The target is the Mu-like prophage protein gp16 from Campylobacter.

Target sequence: MTKTDIEALKKDYIKLIQTLKTSKFPDDDSRYMYMQANFGKTSLKDMNIDELRTMLDFLGGRLWHRKKKNPNEKATKKQIIMMGEIWKEVARNKTGLALRNFVARVCKRSAPLHLEYLNKEEASTVIIALRRWKNAEQQRDI

Starting nanobody, numbered sequentially along the chain: QVQLQESGGGLVQAGGSLRLSCAASGSNGTIDLMGWYRQAPGKQREFVAISLKLVLMYAGSVKGRFTISRDNAKNTVYLQMNSLEPEDTAVYYCNVQQGGKNYWGQGTQVTVSA

Backbone model:
Amino acid sequence: MTKTDIEALKKDYIKLIQTLKTSKFPDDDSRYMYMQANFGKTSLKDMNIDELRTMLDFLGGRLWHRKKKNPNEKATKKQIIMMGEIWKEVARNKTGLALRNFVARVCKRSAPLHLEYLNKEEASTVIIALRRWKNAEQQRDI
Amino acid sequence: QVQLQESGGGLVQAGGSLRLSCAASGSNGTIDLMGWYRQAPGKQREFVAISLKLVLMYAGSVKGRFTISRDNAKNTVYLQMNSLEPEDTAVYYCNVQQGGKNYWGQGTQVTVSA
């Protein structure tokens, strides 16, 4: 998981704890004492993912993460942005047609009209190819 | 101001299924948290299922039998309740959090007969 993905997950966990805290804690002081005894911390923002999960289990909840592995799961916004940024750095012909032709060659199929219609695996493959091209261009800069 | 309209409650025999719906109106943008709580006679209100952006959370007593889902385009949350037991008898309340504020529905009665 990236640092940004961990931060987003922690934000959801903290919101769950704030929503459910009264199920076990009659007041904030009892919650702070629990957190200090078990994790040595008094701020939810200082807790790591595993500590937050432990606290949610204590609150009587059973977590279910949204499924990540869908064969048709679309490329992330980060992947789309990264493809565009590297493309601008390495391509002489920066047209959308040129980009789609590159994507079609890399993915070995006709490219979709928009990059956001690639799945996560396809986007990863394109990013790897673009990073290799960028590295080769940087070595040839003279 | 968010307004909530629940539907889908009723009487069902043990082992049966019900699907609850809760439509949110008057919201200003994306709703962060949508969930379901229940309150049996003489008991405190307890959470049943909560849906956030990345995670779902279920009370241990309903995990595997109940499924929360949402349709963000309609700002509607659902609770699919399968393998119902008499202990599931309660008033079920929709809950929404937006902008740090909690909103509650009026509740819908679910009664599970033996």

All structures and changes in binding described here are computed predictions, not laboratory measurements.

## Mutant 1

The binder changes Leu33Met, Val55Thr and Leu56Ile are predicted to be tolerated, with no clear gain, so the starting design remains the incumbent. Thr55 adds hydrogen bonds to target Asp12, but Met33 loses target Thr19 and Ile56 loses target Arg66. Binder residues 51 to 53 also give up their hydrogen bonds to that arginine. The gains and losses may cancel.

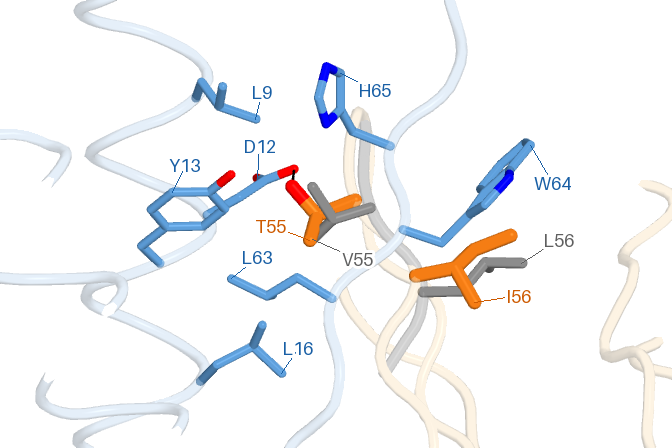
Val55Thr and Leu56Ile near target Asp12, Tyr13 and Trp64, with old side chains gray, new ones orange and target residues blue. Throughout, dashed lines are the polar contacts of just the one model drawn; only those that persist from model to model count as bonds in the text.

## Mutant 2

With Lys53Glu, Val55Asp and Tyr58Asp, the nanobody is far less likely to bind, by the model. No reliable complex emerges. In the incumbent, Val55 rests against target Asp12 and the backbone of Lys53 bonds to it, so acids at these positions plausibly meet charge repulsion.

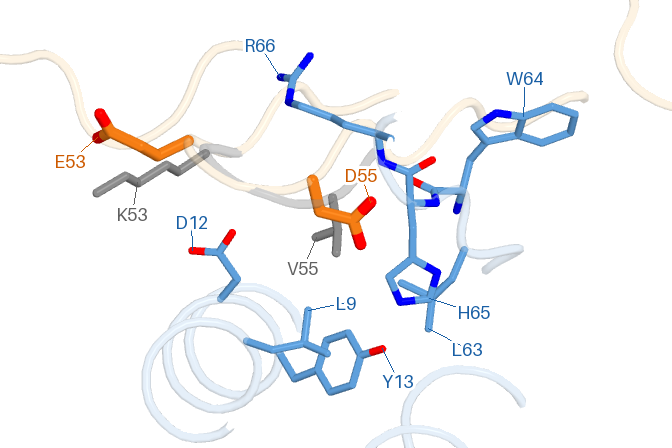
Val55Asp and Lys53Glu overlaid on the incumbent's pose, near target Asp12, Tyr13 and Arg66.

## Mutant 3

Pairing Ile50Leu with Val55Asp scores far below the incumbent. The binder cannot be placed with confidence. The recurrence of Asp55 fits repulsion from target Asp12, although reshaping binder Ile50 could also disturb its hydrophobic contact with target Leu16 and Leu20.

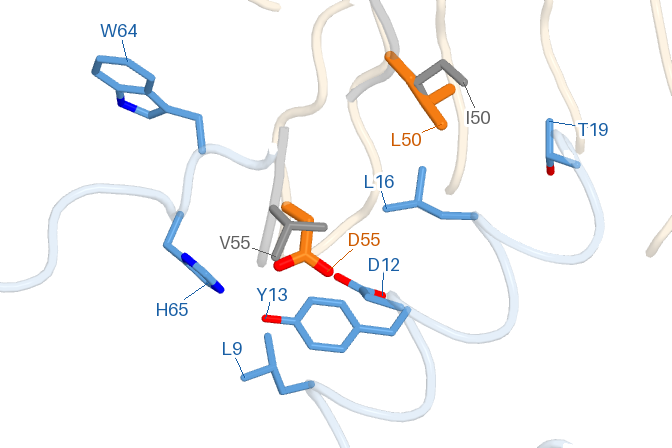
Val55Asp and Ile50Leu superimposed on the incumbent, with target Asp12, Tyr13 and Leu16.

## Mutant 4

Predicted binding is weaker with Leu52Asp, Leu54Phe and Val55Ile, and the bound arrangement is uncertain. All three original residues lie along a target helix, with Leu52 against its Asp12, Lys15 and Leu16, and Leu54 against its Ala8 and Leu9. Either the new charge or the added bulk could spoil this fit.

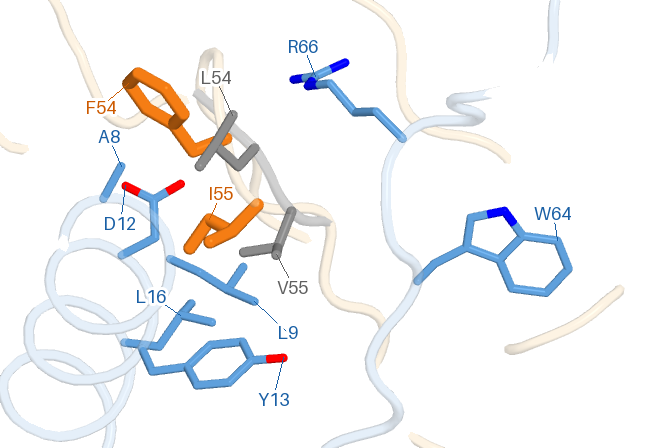
Leu54Phe and Val55Ile laid onto the incumbent's pose, beside target Ala8, Leu9 and Asp12.

## Mutant 5

Leu52Asp together with Tyr58Leu is predicted to be severely damaging. Without a dependable structure, only the old contacts offer clues: aspartate would replace a hydrophobic group beside target Asp12 and Leu16, and leucine would remove the aromatic ring that lies against target Trp64.

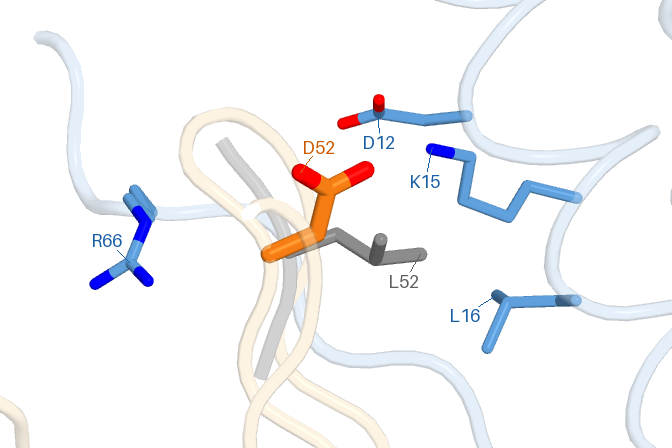
Leu52Asp overlaid on the incumbent's pose, among target Asp12, Lys15, Leu16 and Arg66.

## Mutant 6

The mutant carrying Leu52Tyr and Leu56Val scores below the incumbent. Tyr52 still lies on the helix but loses the backbone hydrogen bond to target Arg66. Val56 makes no lasting contact, whereas the leucine paired its backbone with target Trp64. Weaker attachment to this target strand may outweigh gains such as a salt bridge from binder Lys53 to target Asp12.

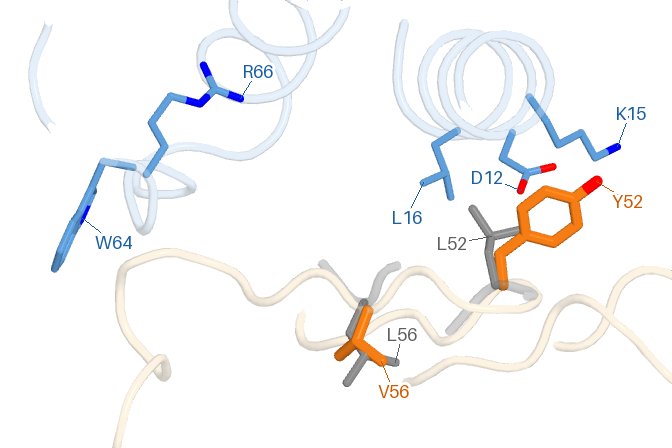
Leu52Tyr and Leu56Val with target Asp12, Lys15, Trp64 and Arg66.

## Mutant 7

Val55Tyr, Leu56Tyr and Tyr58Gln make predicted binding much weaker, and the model settles on no clear arrangement. Binder Val55 sits between the target's helix, at Asp12 and Tyr13, and its strand, at His65. A tyrosine may be too large there, though the other changes both alter residues that touch target Trp64.

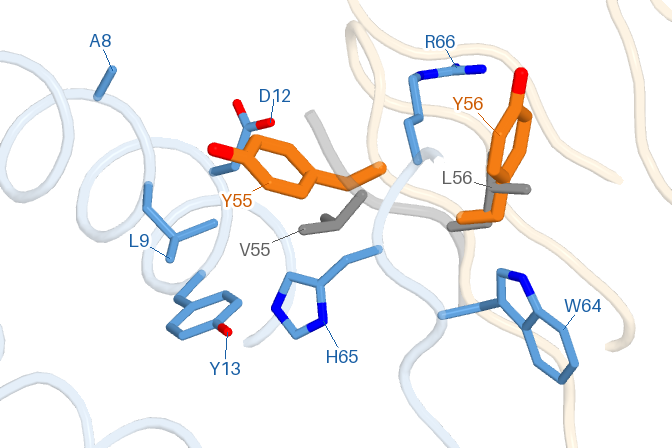
Val55Tyr and Leu56Tyr superimposed on the incumbent, near target Tyr13, Trp64 and His65.

## Mutant 8

Combining Leu33Arg and Leu52Phe leaves the design far less likely to bind, by the model. Its position on the target is unresolved. Both original leucines touch target Lys15, so the arginine may be repelled by a like charge, while the phenylalanine may crowd the helix.

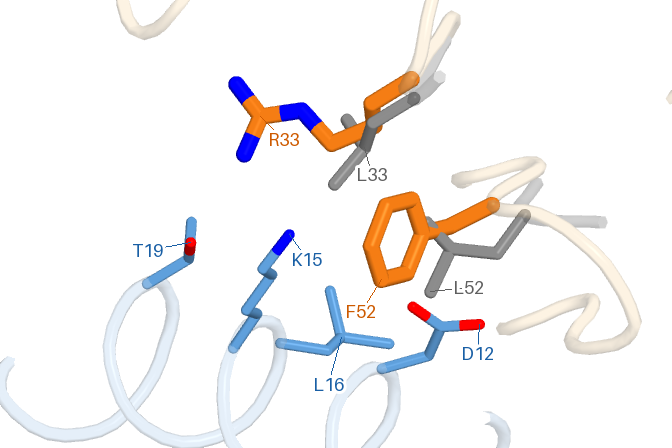
Leu52Phe and Leu33Arg beside target Asp12, Lys15, Leu16 and Thr19.

## Mutant 9

Ile50Tyr with Leu56Trp is predicted to be damaging. Tyr50 keeps target Leu16 but trades Leu20 for Thr19. Trp56 loses the backbone pairing with target Trp64 and lies against His65 and Lys67 instead, while binder residues 51 to 53 lose their hydrogen bonds to target Arg66. The larger rings appear to unsettle the fit along the strand.

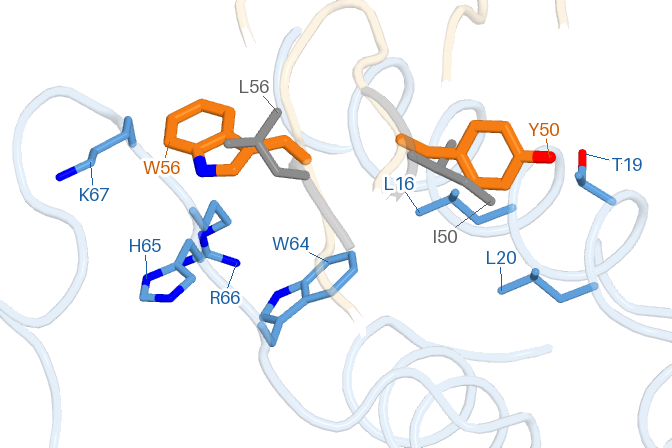
Leu56Trp and Ile50Tyr with target Leu16, Thr19, His65 and Lys67.

## Mutant 10

Asp32Tyr, Ser51Gln and Val55Met together score below the incumbent. Met55 reaches target Leu16 and Leu63, but Tyr32 forfeits the salt bridge to target Lys15, and Gln51 only grazes target Arg66, to which serine formed a hydrogen bond. The extra hydrophobic contact seems insufficient to offset these losses.

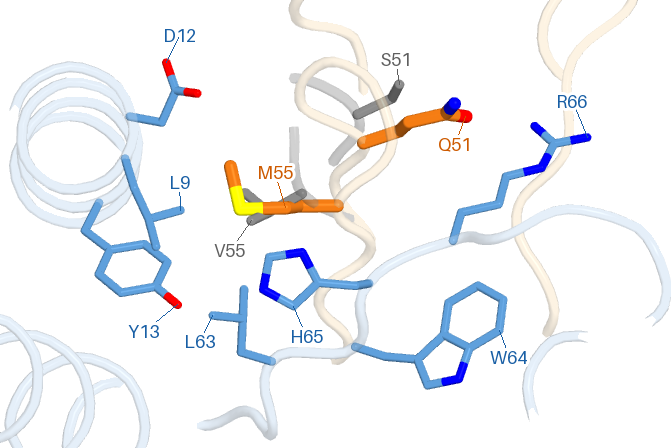
Val55Met and Ser51Gln near target Asp12, Tyr13, Leu63 and Arg66.

## Mutant 11

Leu56Met and Met57Ile together score above the incumbent, and both are carried forward. Met56 preserves the backbone pairing with target Trp64 and the contact with Arg66. Ile57 keeps methionine's place among target Leu16, Leu20, Leu56, Gly61 and Leu63, and also touches Arg62, while binder Phe47 loses target Gly61. A stiffer, branched side chain may suit this hydrophobic pocket, but the contacts differ little and neither change is tested alone.

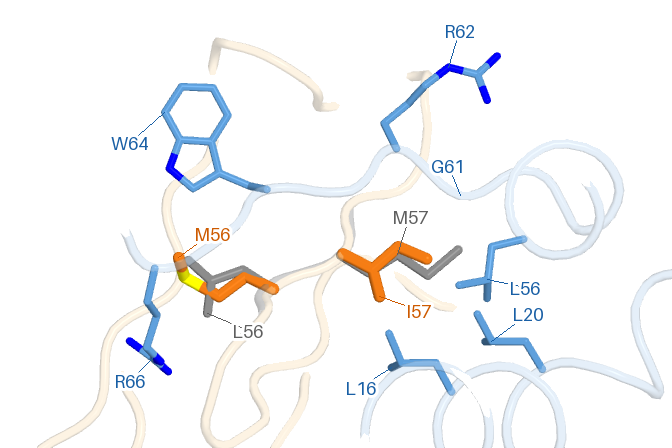
Met57Ile and Leu56Met with target Leu16, Leu20, Arg62 and Trp64.

## Mutant 12

Applied to the new incumbent, Ile57Val and Tyr58Leu weaken predicted binding. The smaller Val57 no longer reaches target Leu20 or Leu56, suggesting an underfilled pocket. Leu58 retains the backbone hydrogen bond to target Arg62 but loses the contact with Trp64.

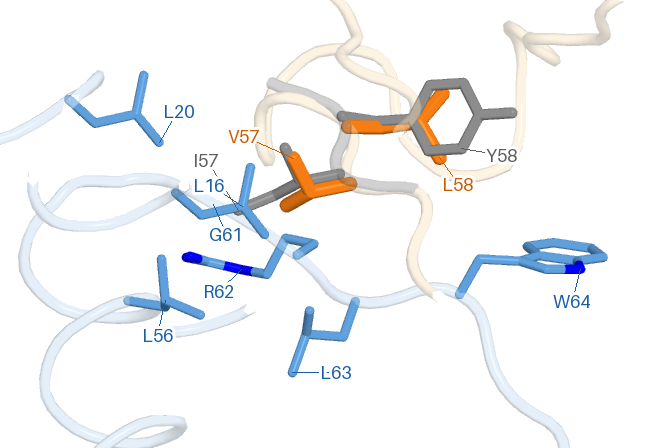
Ile57Val and Tyr58Leu near target Leu20, Leu56, Arg62 and Trp64.

## Mutant 13

Ser51Gly, Leu52Trp and Tyr58Ser are predicted to be highly damaging, and yield no trustworthy complex. Glycine removes the hydroxyl that bonds to target Arg66, tryptophan may overcrowd the helix surface, and serine lacks the ring that meets target Trp64. Any of these could contribute.

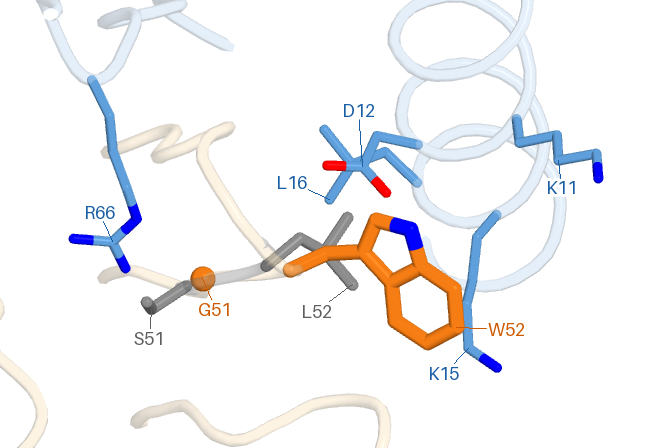
Leu52Trp and Ser51Gly laid onto the incumbent's pose, beside target Asp12, Lys15 and Arg66.

## Mutant 14

Met56Glu, Ile57Tyr and Asn102Thr are predicted to be highly advantageous, and this mutant becomes the incumbent. Glu56 keeps the pairing with target Trp64 and forms a salt bridge with Arg66. Tyr57 retains the pocket contacts and adds hydrogen bonds to the backbone of target Leu56 and Gly61.

Both residues thus add polar interactions while staying in place, which probably explains the gain despite the loss of the salt bridge between binder Asp32 and target Lys15. Binder position 102 has no persistent target contact before or after, though an indirect effect cannot be excluded.

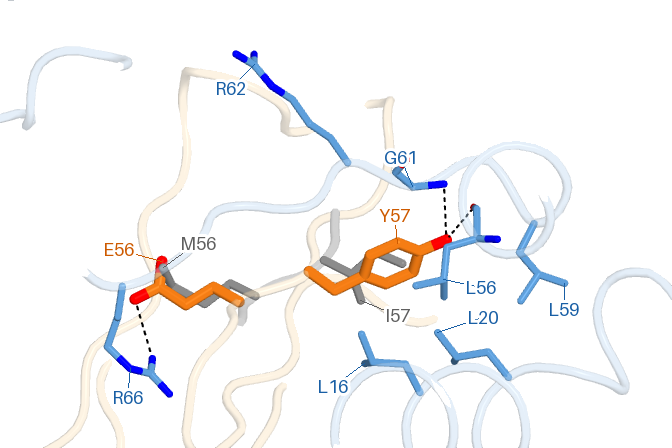
Ile57Tyr and Met56Glu with target Leu20, Leu56, Gly61 and Arg66.

## Mutant 15

Adding Asp32Glu, Leu33Tyr and Tyr58Ile gives a mutant that scores far below this incumbent. Glu32 remains unengaged, Tyr33 touches target Lys15 and Thr19 as leucine did, and Ile58 keeps the backbone bond to target Arg62. Elsewhere, binder Glu56 loses its packing against target Trp64, and binder Gln97 switches its hydrogen bond from target Thr19 to Lys15. These modest shifts do not explain so large a drop.

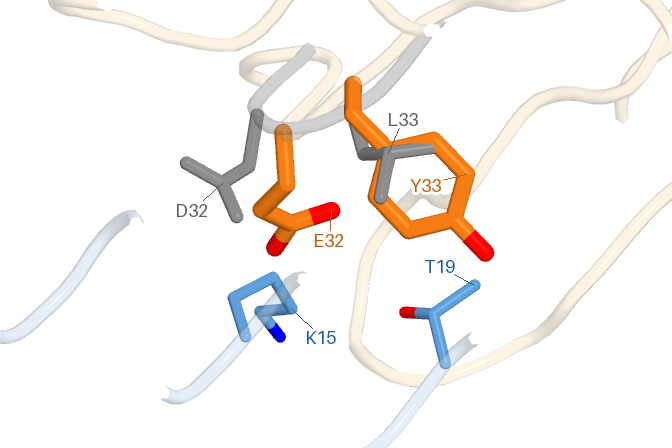
Leu33Tyr and Asp32Glu beside target Lys15 and Thr19.

## Mutant 16

Predicted binding is far weaker with Ile50His, Ser51Thr and Leu52Val, and no convincing bound structure results. Histidine would bring a polar ring to target Leu16 and Leu20, while the shorter valine may fail to cover the helix as binder Leu52 does.

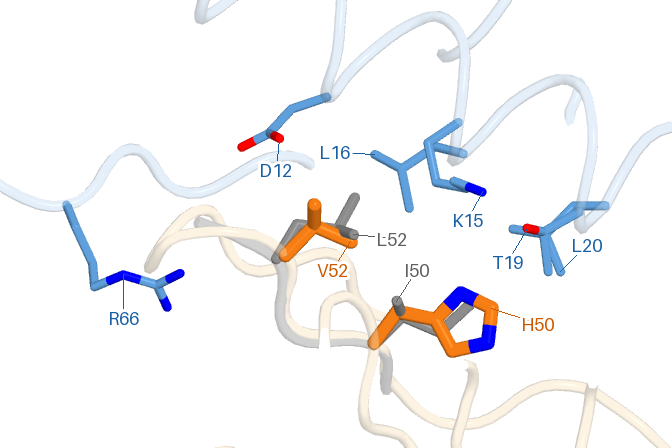
Leu52Val and Ile50His superimposed on the incumbent, with target Asp12, Leu16 and Leu20.

## What the predictions favor

The best design is mutant 14, which differs from the start by Leu56Glu, Met57Tyr and Asn102Thr. Its interface is modelled with confidence, and its predicted binding is far stronger than that of the starting nanobody.

Final sequence: QVQLQESGGGLVQAGGSLRLSCAASGSNGTIDLMGWYRQAPGKQREFVAISLKLVEYYAGSVKGRFTISRDNAKNTVYLQMNSLEPEDTAVYYCNVQQGGKTYWGQGTQVTVSA

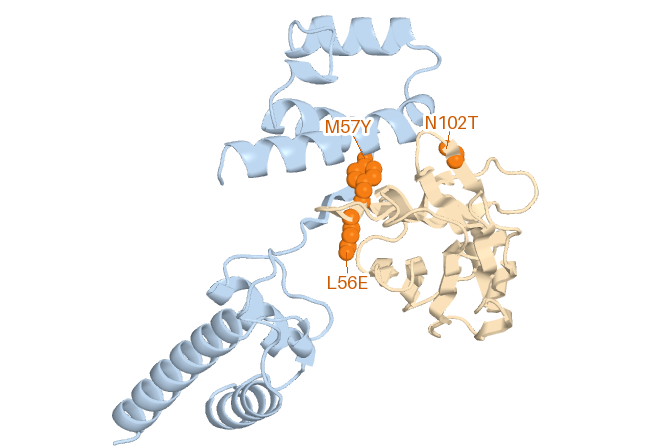
The final complex, with the target pale blue, the binder pale orange and side chains that differ from the start as orange spheres.

Binder residues 50 to 58, in CDR2, carry most of the interface, covering a target helix while pairing backbone to backbone with target Arg62, Trp64 and Arg66. Binder Leu33, Phe47 and Gln97 add support on the helix. Because every mutant combines changes, preferences at single positions remain inferences.

At binder position 57, the predictions favor a side chain that fills the leucine-lined pocket, best of all tyrosine, which also bonds to the target backbone. At 56 they favor a residue that preserves strand pairing, particularly glutamate, which complements target Arg66. Around these, they favor keeping the aliphatic Ile50, Leu52 and Leu54, the small hydrogen-bonding Ser51, and a compact, uncharged valine or threonine at 55. Every mutant replacing binder Tyr58 scores lower, although its contacts do not fully show why.

The predictions disfavor acids at binder positions 52 and 55, next to target Asp12, as well as aromatic rings at 50, 52, 55 or 56 and a side chain too short to fill the pocket at 57.